# Designing a nanobody against a bacterial cold-shock protein

A lone tryptophan sits on the strands of this bacterial cold-shock protein, beside a tyrosine and two phenylalanines. Loops bearing charged residues and prolines flank this aromatic site.

Target: MAQGTVKWFKAEKGYGFLAQEDPTAPDVFVHYSAIQTEGYRTLEDGQRVQFDISDGPKGPQAENVVPL

Starting nanobody: QLQLVETGGGLVKPGGSLRLSCVVSGFTSGGLFMAWVRQAPGKELEWVSSILLIVGETYYEDSVKGRFTISTDNAKNTLYLQMSSLKPEDTAVYYCARTGRYAPSNIGLYDHWGQGTQVTVSS

Predicted structure:
Amino acid sequence: MAQGTVKWFKAEKGYGFLAQEDPTAPDVFVHYSAIQTEGYRTLEDGQRVQFDISDGPKGPQAENVVPL
Amino acid sequence: QLQLVETGGGLVKPGGSLRLSCVVSGFTSGGLFMAWVRQAPGKELEWVSSILLIVGETYYEDSVKGRFTISTDNAKNTLYLQMSSLKPEDTAVYYCARTGRYAPSNIGLYDHWGQGTQVTVSS
Repeated sequence: MAQGTVKWFKAEKGYGFLAQEDPTAPDVFVHYSAIQTEGYRTLEDGQRVQFDISDGPKGPQAENVVPL
Repeated sequence: QLQLVETGGGLVKPGGSLRLSCVVSGFTSGGLFMAWVRQAPGKELEWVSSILLIVGETYYEDSVKGRFTISTDNAKNTLYLQMSSLKPEDTAVYYCARTGRYAPSNIGLYDHWGQGTQVTVSS
């Protein structure tokens, strides 16, 4: 369980990136399907979020992304 | 230990083509972007092209758009730069670089670098 902020999210691309609280940690890819909100699945730049990180060969990916 | 090794440089005439390769060895977890960066004699490092690994999105410096193509072969852990319509201005040492940061063109965020391969475009 990690927390961070949305660096950017582009609805037309269906993905974006999260900055982790630890400034030395990598940025985390977020696909729109990982966003857990009632209804509209999008994020806004600078929005605080809570999420899980799944590590993979192409880098970390966010799961279970919840706005805070 | 993560290592990046560039190959494929050489001497080529104007209008010619060349393909650079960058073999990535060691465990590569945490990589987000890879890039090609060049340094002409007496000049600063210049970003050339990048690829966002997870989705394959590519980025190019304006002077190389339409002439250079960045790509990857994940099965071989290799990054490529296909260069065509080469000009004397493309003469430089070409470096392969990698970062875990979102960095389409900001070379200051790249923290793993190869040793470079020389490309010389000359009559």

All structures and binding outcomes here are computed, not measured in an experiment. Numbering is sequential along each chain and follows no antibody scheme. Residues are the nanobody's unless marked as the target's. Each trial alters the reference, meaning the best design so far, and is compared with it.

## Trial 1

Q: What does L52Y do in CDR2?

A: Predicted binding is greatly reduced. L52 rests against target F17, whereas the tyrosine variant cannot be placed reliably. The larger ring may not fit, and leucine stays.

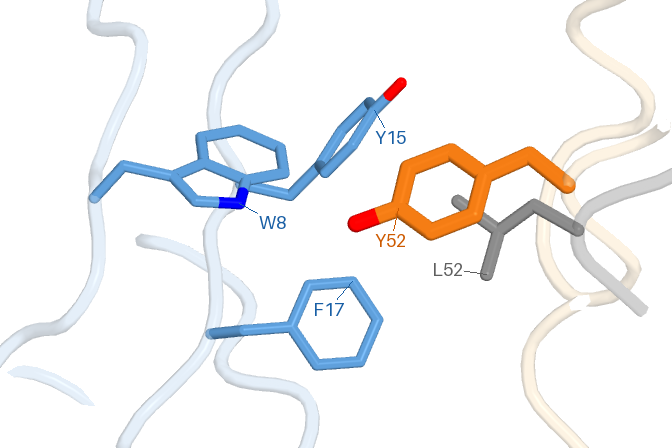
L52Y near target W8, Y15 and F17, with the old side chain gray, the new one orange and target residues blue. Only one of the repeated predictions is pictured each time, with dashes for its possible hydrogen bonds; the text goes by what most predictions agree on, which may be fewer bonds.

## Trial 2

Q: How does T28I in CDR1 fare?

A: Predicted binding is essentially unchanged. Threonine has no stable contact and isoleucine only grazes target P57, probably burying little surface. The reference stands.

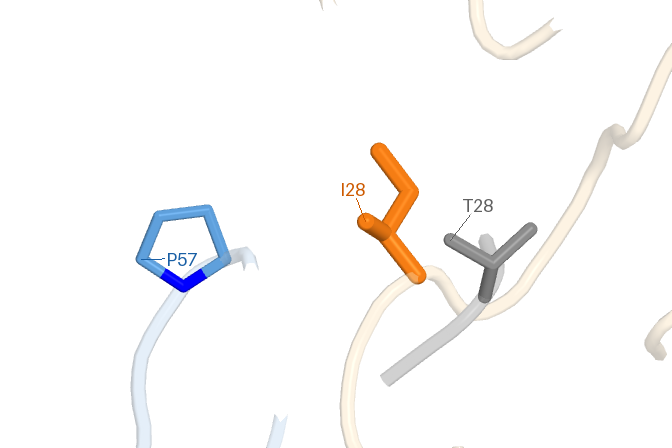
T28I beside target P57.

## Trial 3

Q: What follows from Y102F+L109G in CDR3?

A: The predicted effect is negative, so neither is kept. Y102 lies against target W8 and F17, with a backbone hydrogen bond to target D27, while L109 has no lasting contact. The variant's pose is uncertain, and either the missing hydroxyl or glycine's flexibility could be responsible.

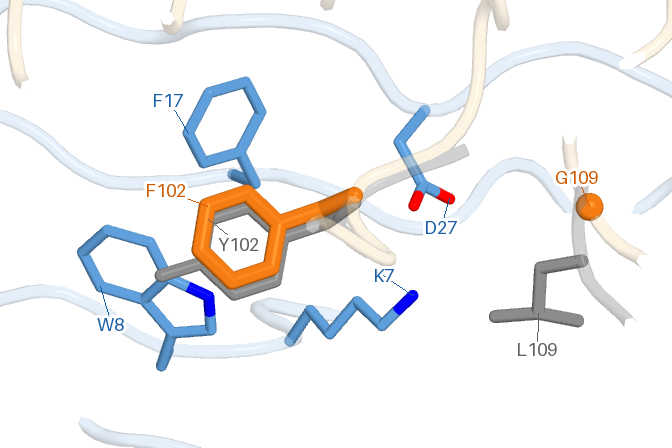
Y102F+L109G with target K7, W8, F17 and D27.

## Trial 4

Q: What about L32Y+L52N, spanning CDR1 and CDR2?

A: The pair is computed to be strongly unfavorable and is dropped. Both leucines cover target F17, and no dependable pose emerges without them. More polar groups may suit that ring poorly, though the two effects cannot be separated.

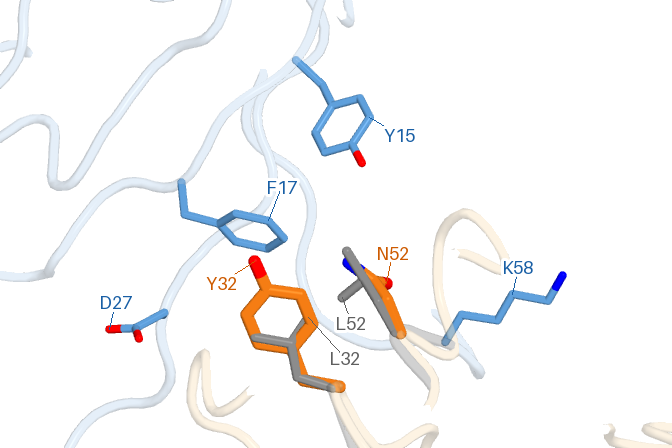
L32Y+L52N laid onto the earlier design's pose, with target Y15, F17, D27 and K58.

## Trial 5

Q: What comes of L53E+G100N, in CDR2 and CDR3?

A: The predicted effect is neutral, and the reference remains. E53 brushes target K58, where leucine has no regular contact. N100 retains glycine's backbone hydrogen bond with target D27 and adds packing against target P26, without a net benefit for the pair.

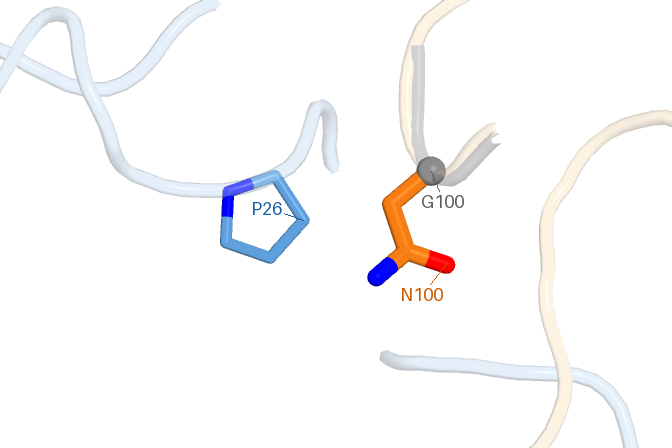
G100N beside target P26.

## Trial 6

Q: How does CDR3 respond to G100N+Y102L?

A: Predicted binding is reduced, and both are discarded. The model cannot settle on a placement. Since G100N is tolerated in trial 5, the likelier cause is removing the aromatic ring that meets target W8 and F17.

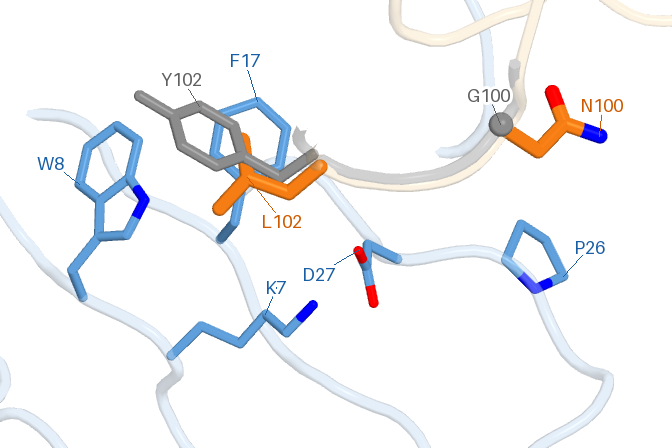
G100N+Y102L with target W8, F17, P26 and D27.

## Trial 7

Q: What happens with V55I+R101E, in CDR2 and CDR3?

A: The combination is computed to be unfavorable and is set aside. V55 contacts target Y15 and F29, and R101 hydrogen-bonds to the backbone of target P23. The new pose is unreliable. Glutamate cannot donate that bond, but crowding by isoleucine is also possible.

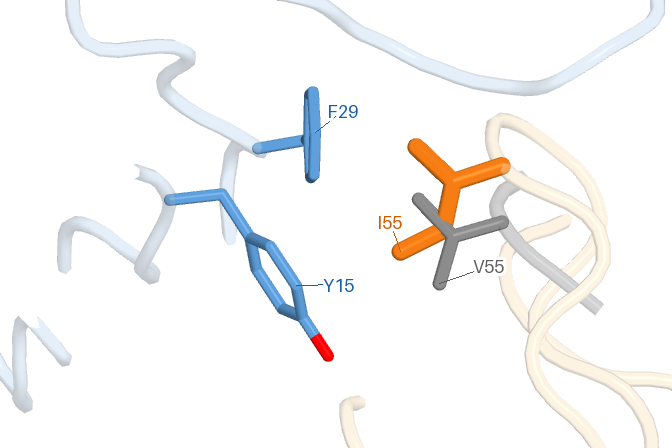
V55I with target Y15 and F29.

## Trial 8

Q: What does Y102M do alone in CDR3?

A: Its predicted effect is negative, so tyrosine stays. No clear pose emerges, but flexible methionine is probably a poor substitute for a flat ring against target W8 and F17.

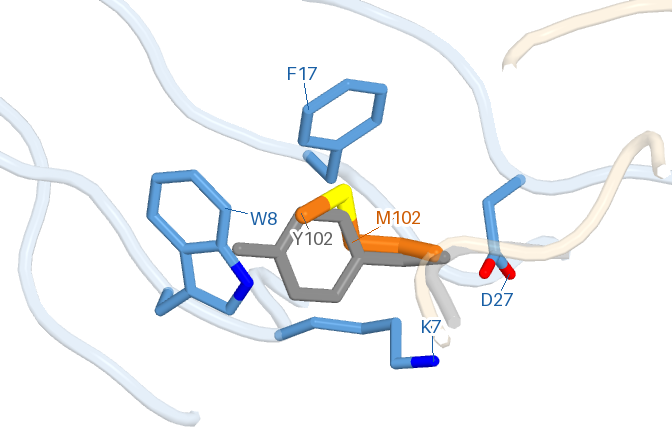
Y102M with target K7, W8, F17 and D27.

## Trial 9

Q: Does R101K in CDR3 make a difference?

A: Predicted binding is improved, and this becomes the reference. Arginine hydrogen-bonds to the backbone of target P23, while lysine also reaches that of target A25. The charge is the same, so lysine's compact tip may fit these loop carbonyls better.

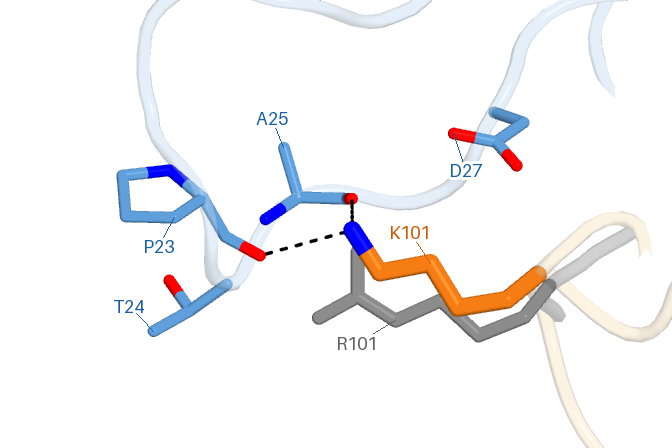
R101K with target P23, T24, A25 and D27.

## Trial 10

Q: What is the effect of I54F+G100L, in CDR2 and CDR3?

A: The predicted effect is positive, and both carry forward. F54 keeps isoleucine's contacts with target F29, K58 and Q61 and adds target G59 and P60. L100 preserves the backbone bond with target D27 while leaning on target P26.

Elsewhere, S29 gains a hydrogen bond to the backbone of target P57, and L32 reaches target D27 and G59. Fuller nonpolar packing plausibly helps, but neither substitution is isolated.

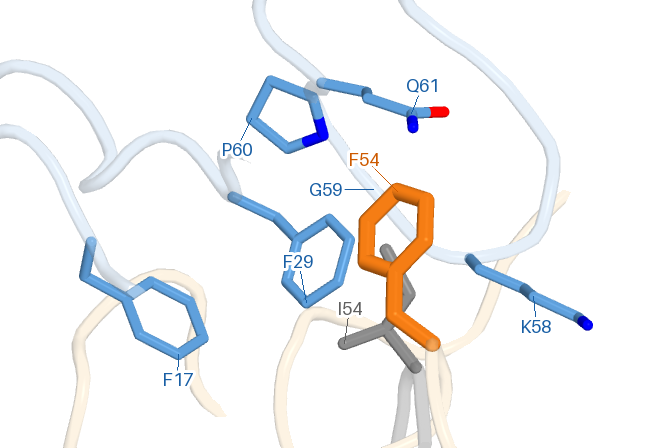
I54F with target F29, K58, G59, P60 and Q61.

## Trial 11

Q: What if K101R now restores the CDR3 arginine?

A: Predicted binding is about the same, and lysine remains. Arginine holds target P23 but gives up the bond to target A25 and packing on target D27. The S29 bond also disappears. The contacts do not explain why these losses are tolerated.

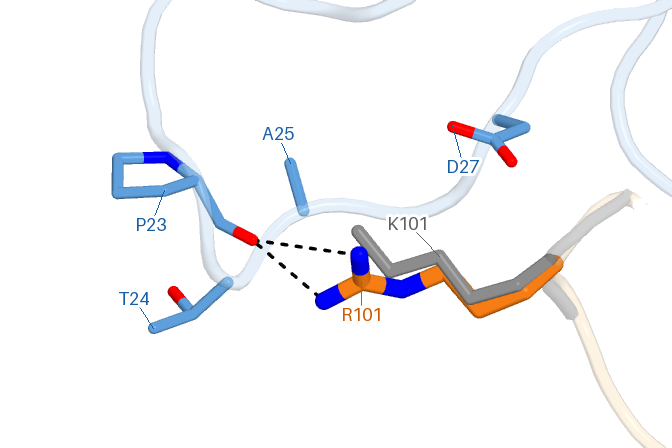
K101R with target P23, T24, A25 and D27.

## Trial 12

Q: How does F54L in CDR2 compare?

A: It is computed to be highly unfavorable, so F54 stays. Like the original isoleucine, leucine meets target F29, K58 and Q61 but misses target G59 and P60. L32 also loses target D27, G59 and P60. The broad ring seems to seat this target loop better than either aliphatic side chain.

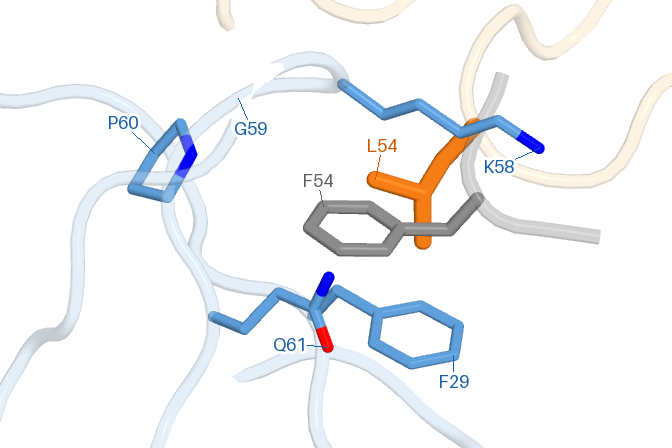
F54L with target F29, K58, G59, P60 and Q61.

## Trial 13

Q: What does T28I do in the current reference's CDR1?

A: This time the predicted effect is negative, and threonine is retained. Neither residue contacts the target consistently. The S29 bond to target P57 is lost, but trial 11 tolerates that, leaving the cause unclear.

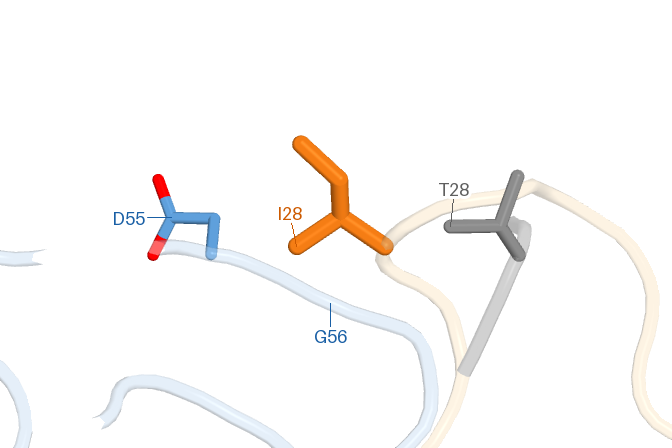
T28I with target D55 and G56.

## Trial 14

Q: What results from G30E in CDR1?

A: Predicted binding is reduced, so glycine stays. G30 skims target P57, and glutamate adds only a faint touch on target K58, with no salt bridge. S29 loses its bond and L32 loses target G59 and P60, suggesting that CDR1 shifts.

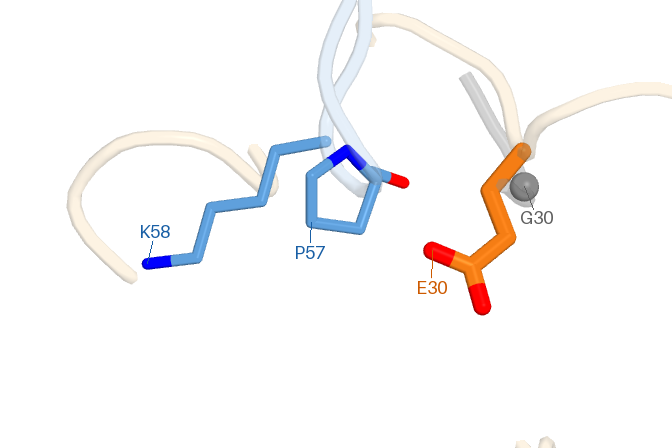
G30E beside target P57 and K58.

## Trial 15

Q: And nonpolar G30L at the same position?

A: It too is computed to be unfavorable and is dropped. Leucine scarcely meets target P57, and the same S29 and L32 contacts vanish. Similar losses from such different side chains suggest that the loop needs glycine's small size or backbone freedom.

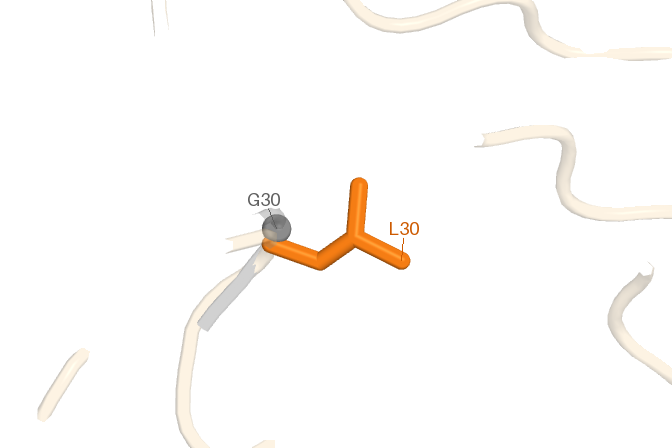
G30L, with no target residue close enough to draw.

## Trial 16

Q: How does L52I in CDR2 turn out?

A: The predicted effect is positive, giving a new reference. Leucine by now touches target Y15 and F17, while isoleucine keeps only the latter, and the S29 bond is lost. These contacts do not account for the gain, though branching nearer the backbone might steady CDR2.

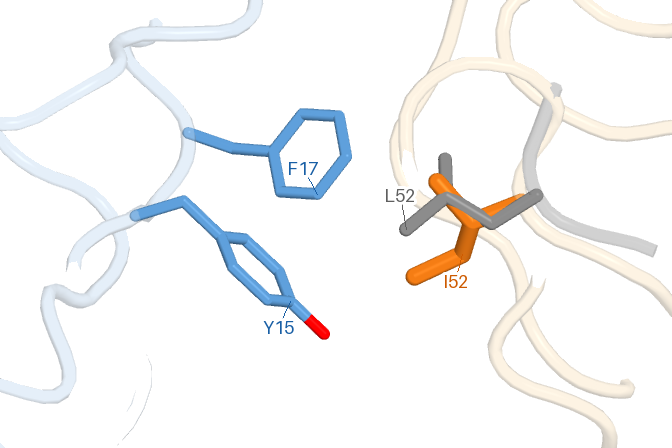
L52I with target Y15 and F17.

## Trial 17

Q: Does Y110F in CDR3 matter?

A: Predicted binding is reduced, and tyrosine is kept. Neither ring has a persistent target contact, so any role for the hydroxyl is probably indirect, perhaps in shaping CDR3.

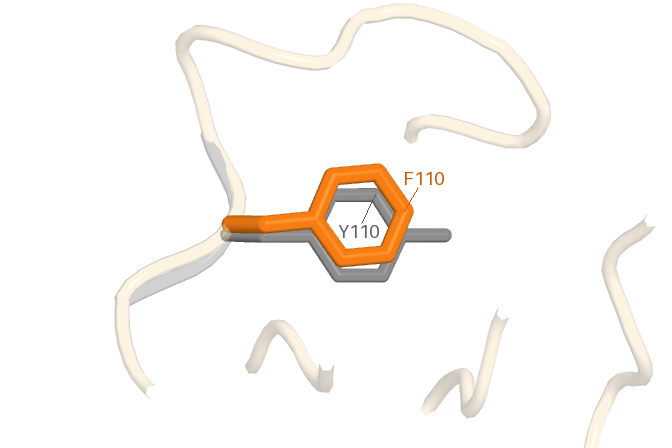
Y110F, with no target residue near enough to show.

## Trial 18

Q: What does E57D do in CDR2?

A: The predicted effect is neutral, leaving the reference in place. The shorter acid preserves the salt bridge with target K13 and the hydrogen bond to target Y15, so either length appears to reach. I52 also picks up target Y15.

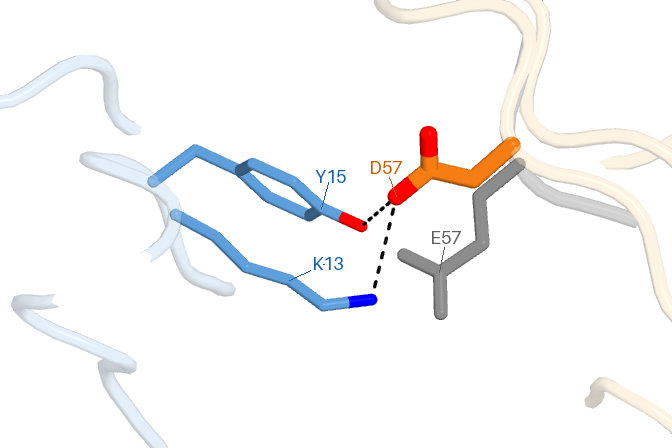
E57D with target K13 and Y15.

## Trial 19

Q: What about F33M+E57D, across CDR1 and CDR2?

A: The pair is computed to be favorable and is adopted. M33 gives up phenylalanine's marginal contact with target F17. D57 keeps both polar bonds, and it and I52 now pack against target Y15. Since E57D alone is neutral, F33M seems to contribute, alone or together with D57, perhaps by letting neighbors settle.

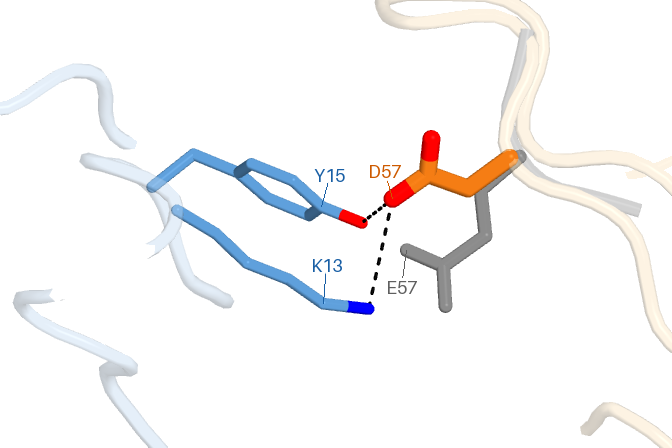
E57D, one substitution of the pair, with target K13 and Y15.

## What the target wants

The best design, from trial 19, carries F33M+L52I+I54F+E57D+G100L+R101K, and its predicted binding is greatly improved over the start. Its interface is modelled with confidence.

Final nanobody: QLQLVETGGGLVKPGGSLRLSCVVSGFTSGGLMMAWVRQAPGKELEWVSSIILFVGDTYYEDSVKGRFTISTDNAKNTLYLQMSSLKPEDTAVYYCARTLKYAPSNIGLYDHWGQGTQVTVSS

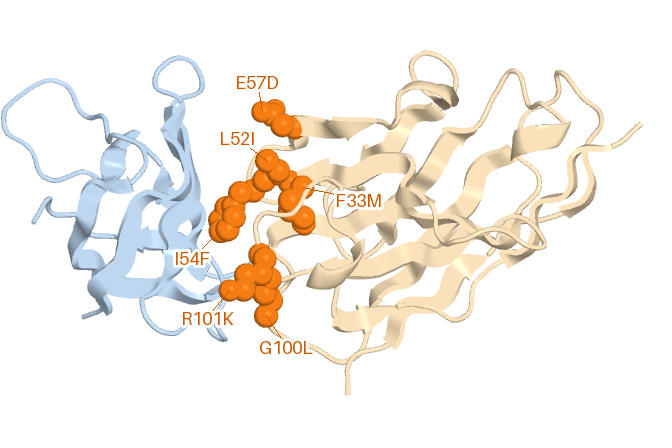
The final complex, with the target pale blue, the nanobody pale orange and side chains that differ from the start as orange spheres.

The predictions favor nonpolar cover for the aromatic face: L32 and I52 on target F17, V55 on target Y15 and F29, and the Y102 ring on target W8 and F17. They also favor aromatic F54, spanning target F29 and the stretch from target K58 to Q61.

Around that core, they favor an acid at 57 for target K13 and Y15, and a positive hydrogen-bond donor at 101 for the backbone of target P23, with lysine matching or exceeding arginine. Position 100 bonds to target D27 through its backbone and accepts leucine against target P26. M33, paired with D57, appears to help indirectly.

The predictions argue against tyrosine at 52, losing the rings at 54 or 102, and bulky replacements for G30. Even T28 and Y110, which lack steady target contacts, cannot be assumed free to change.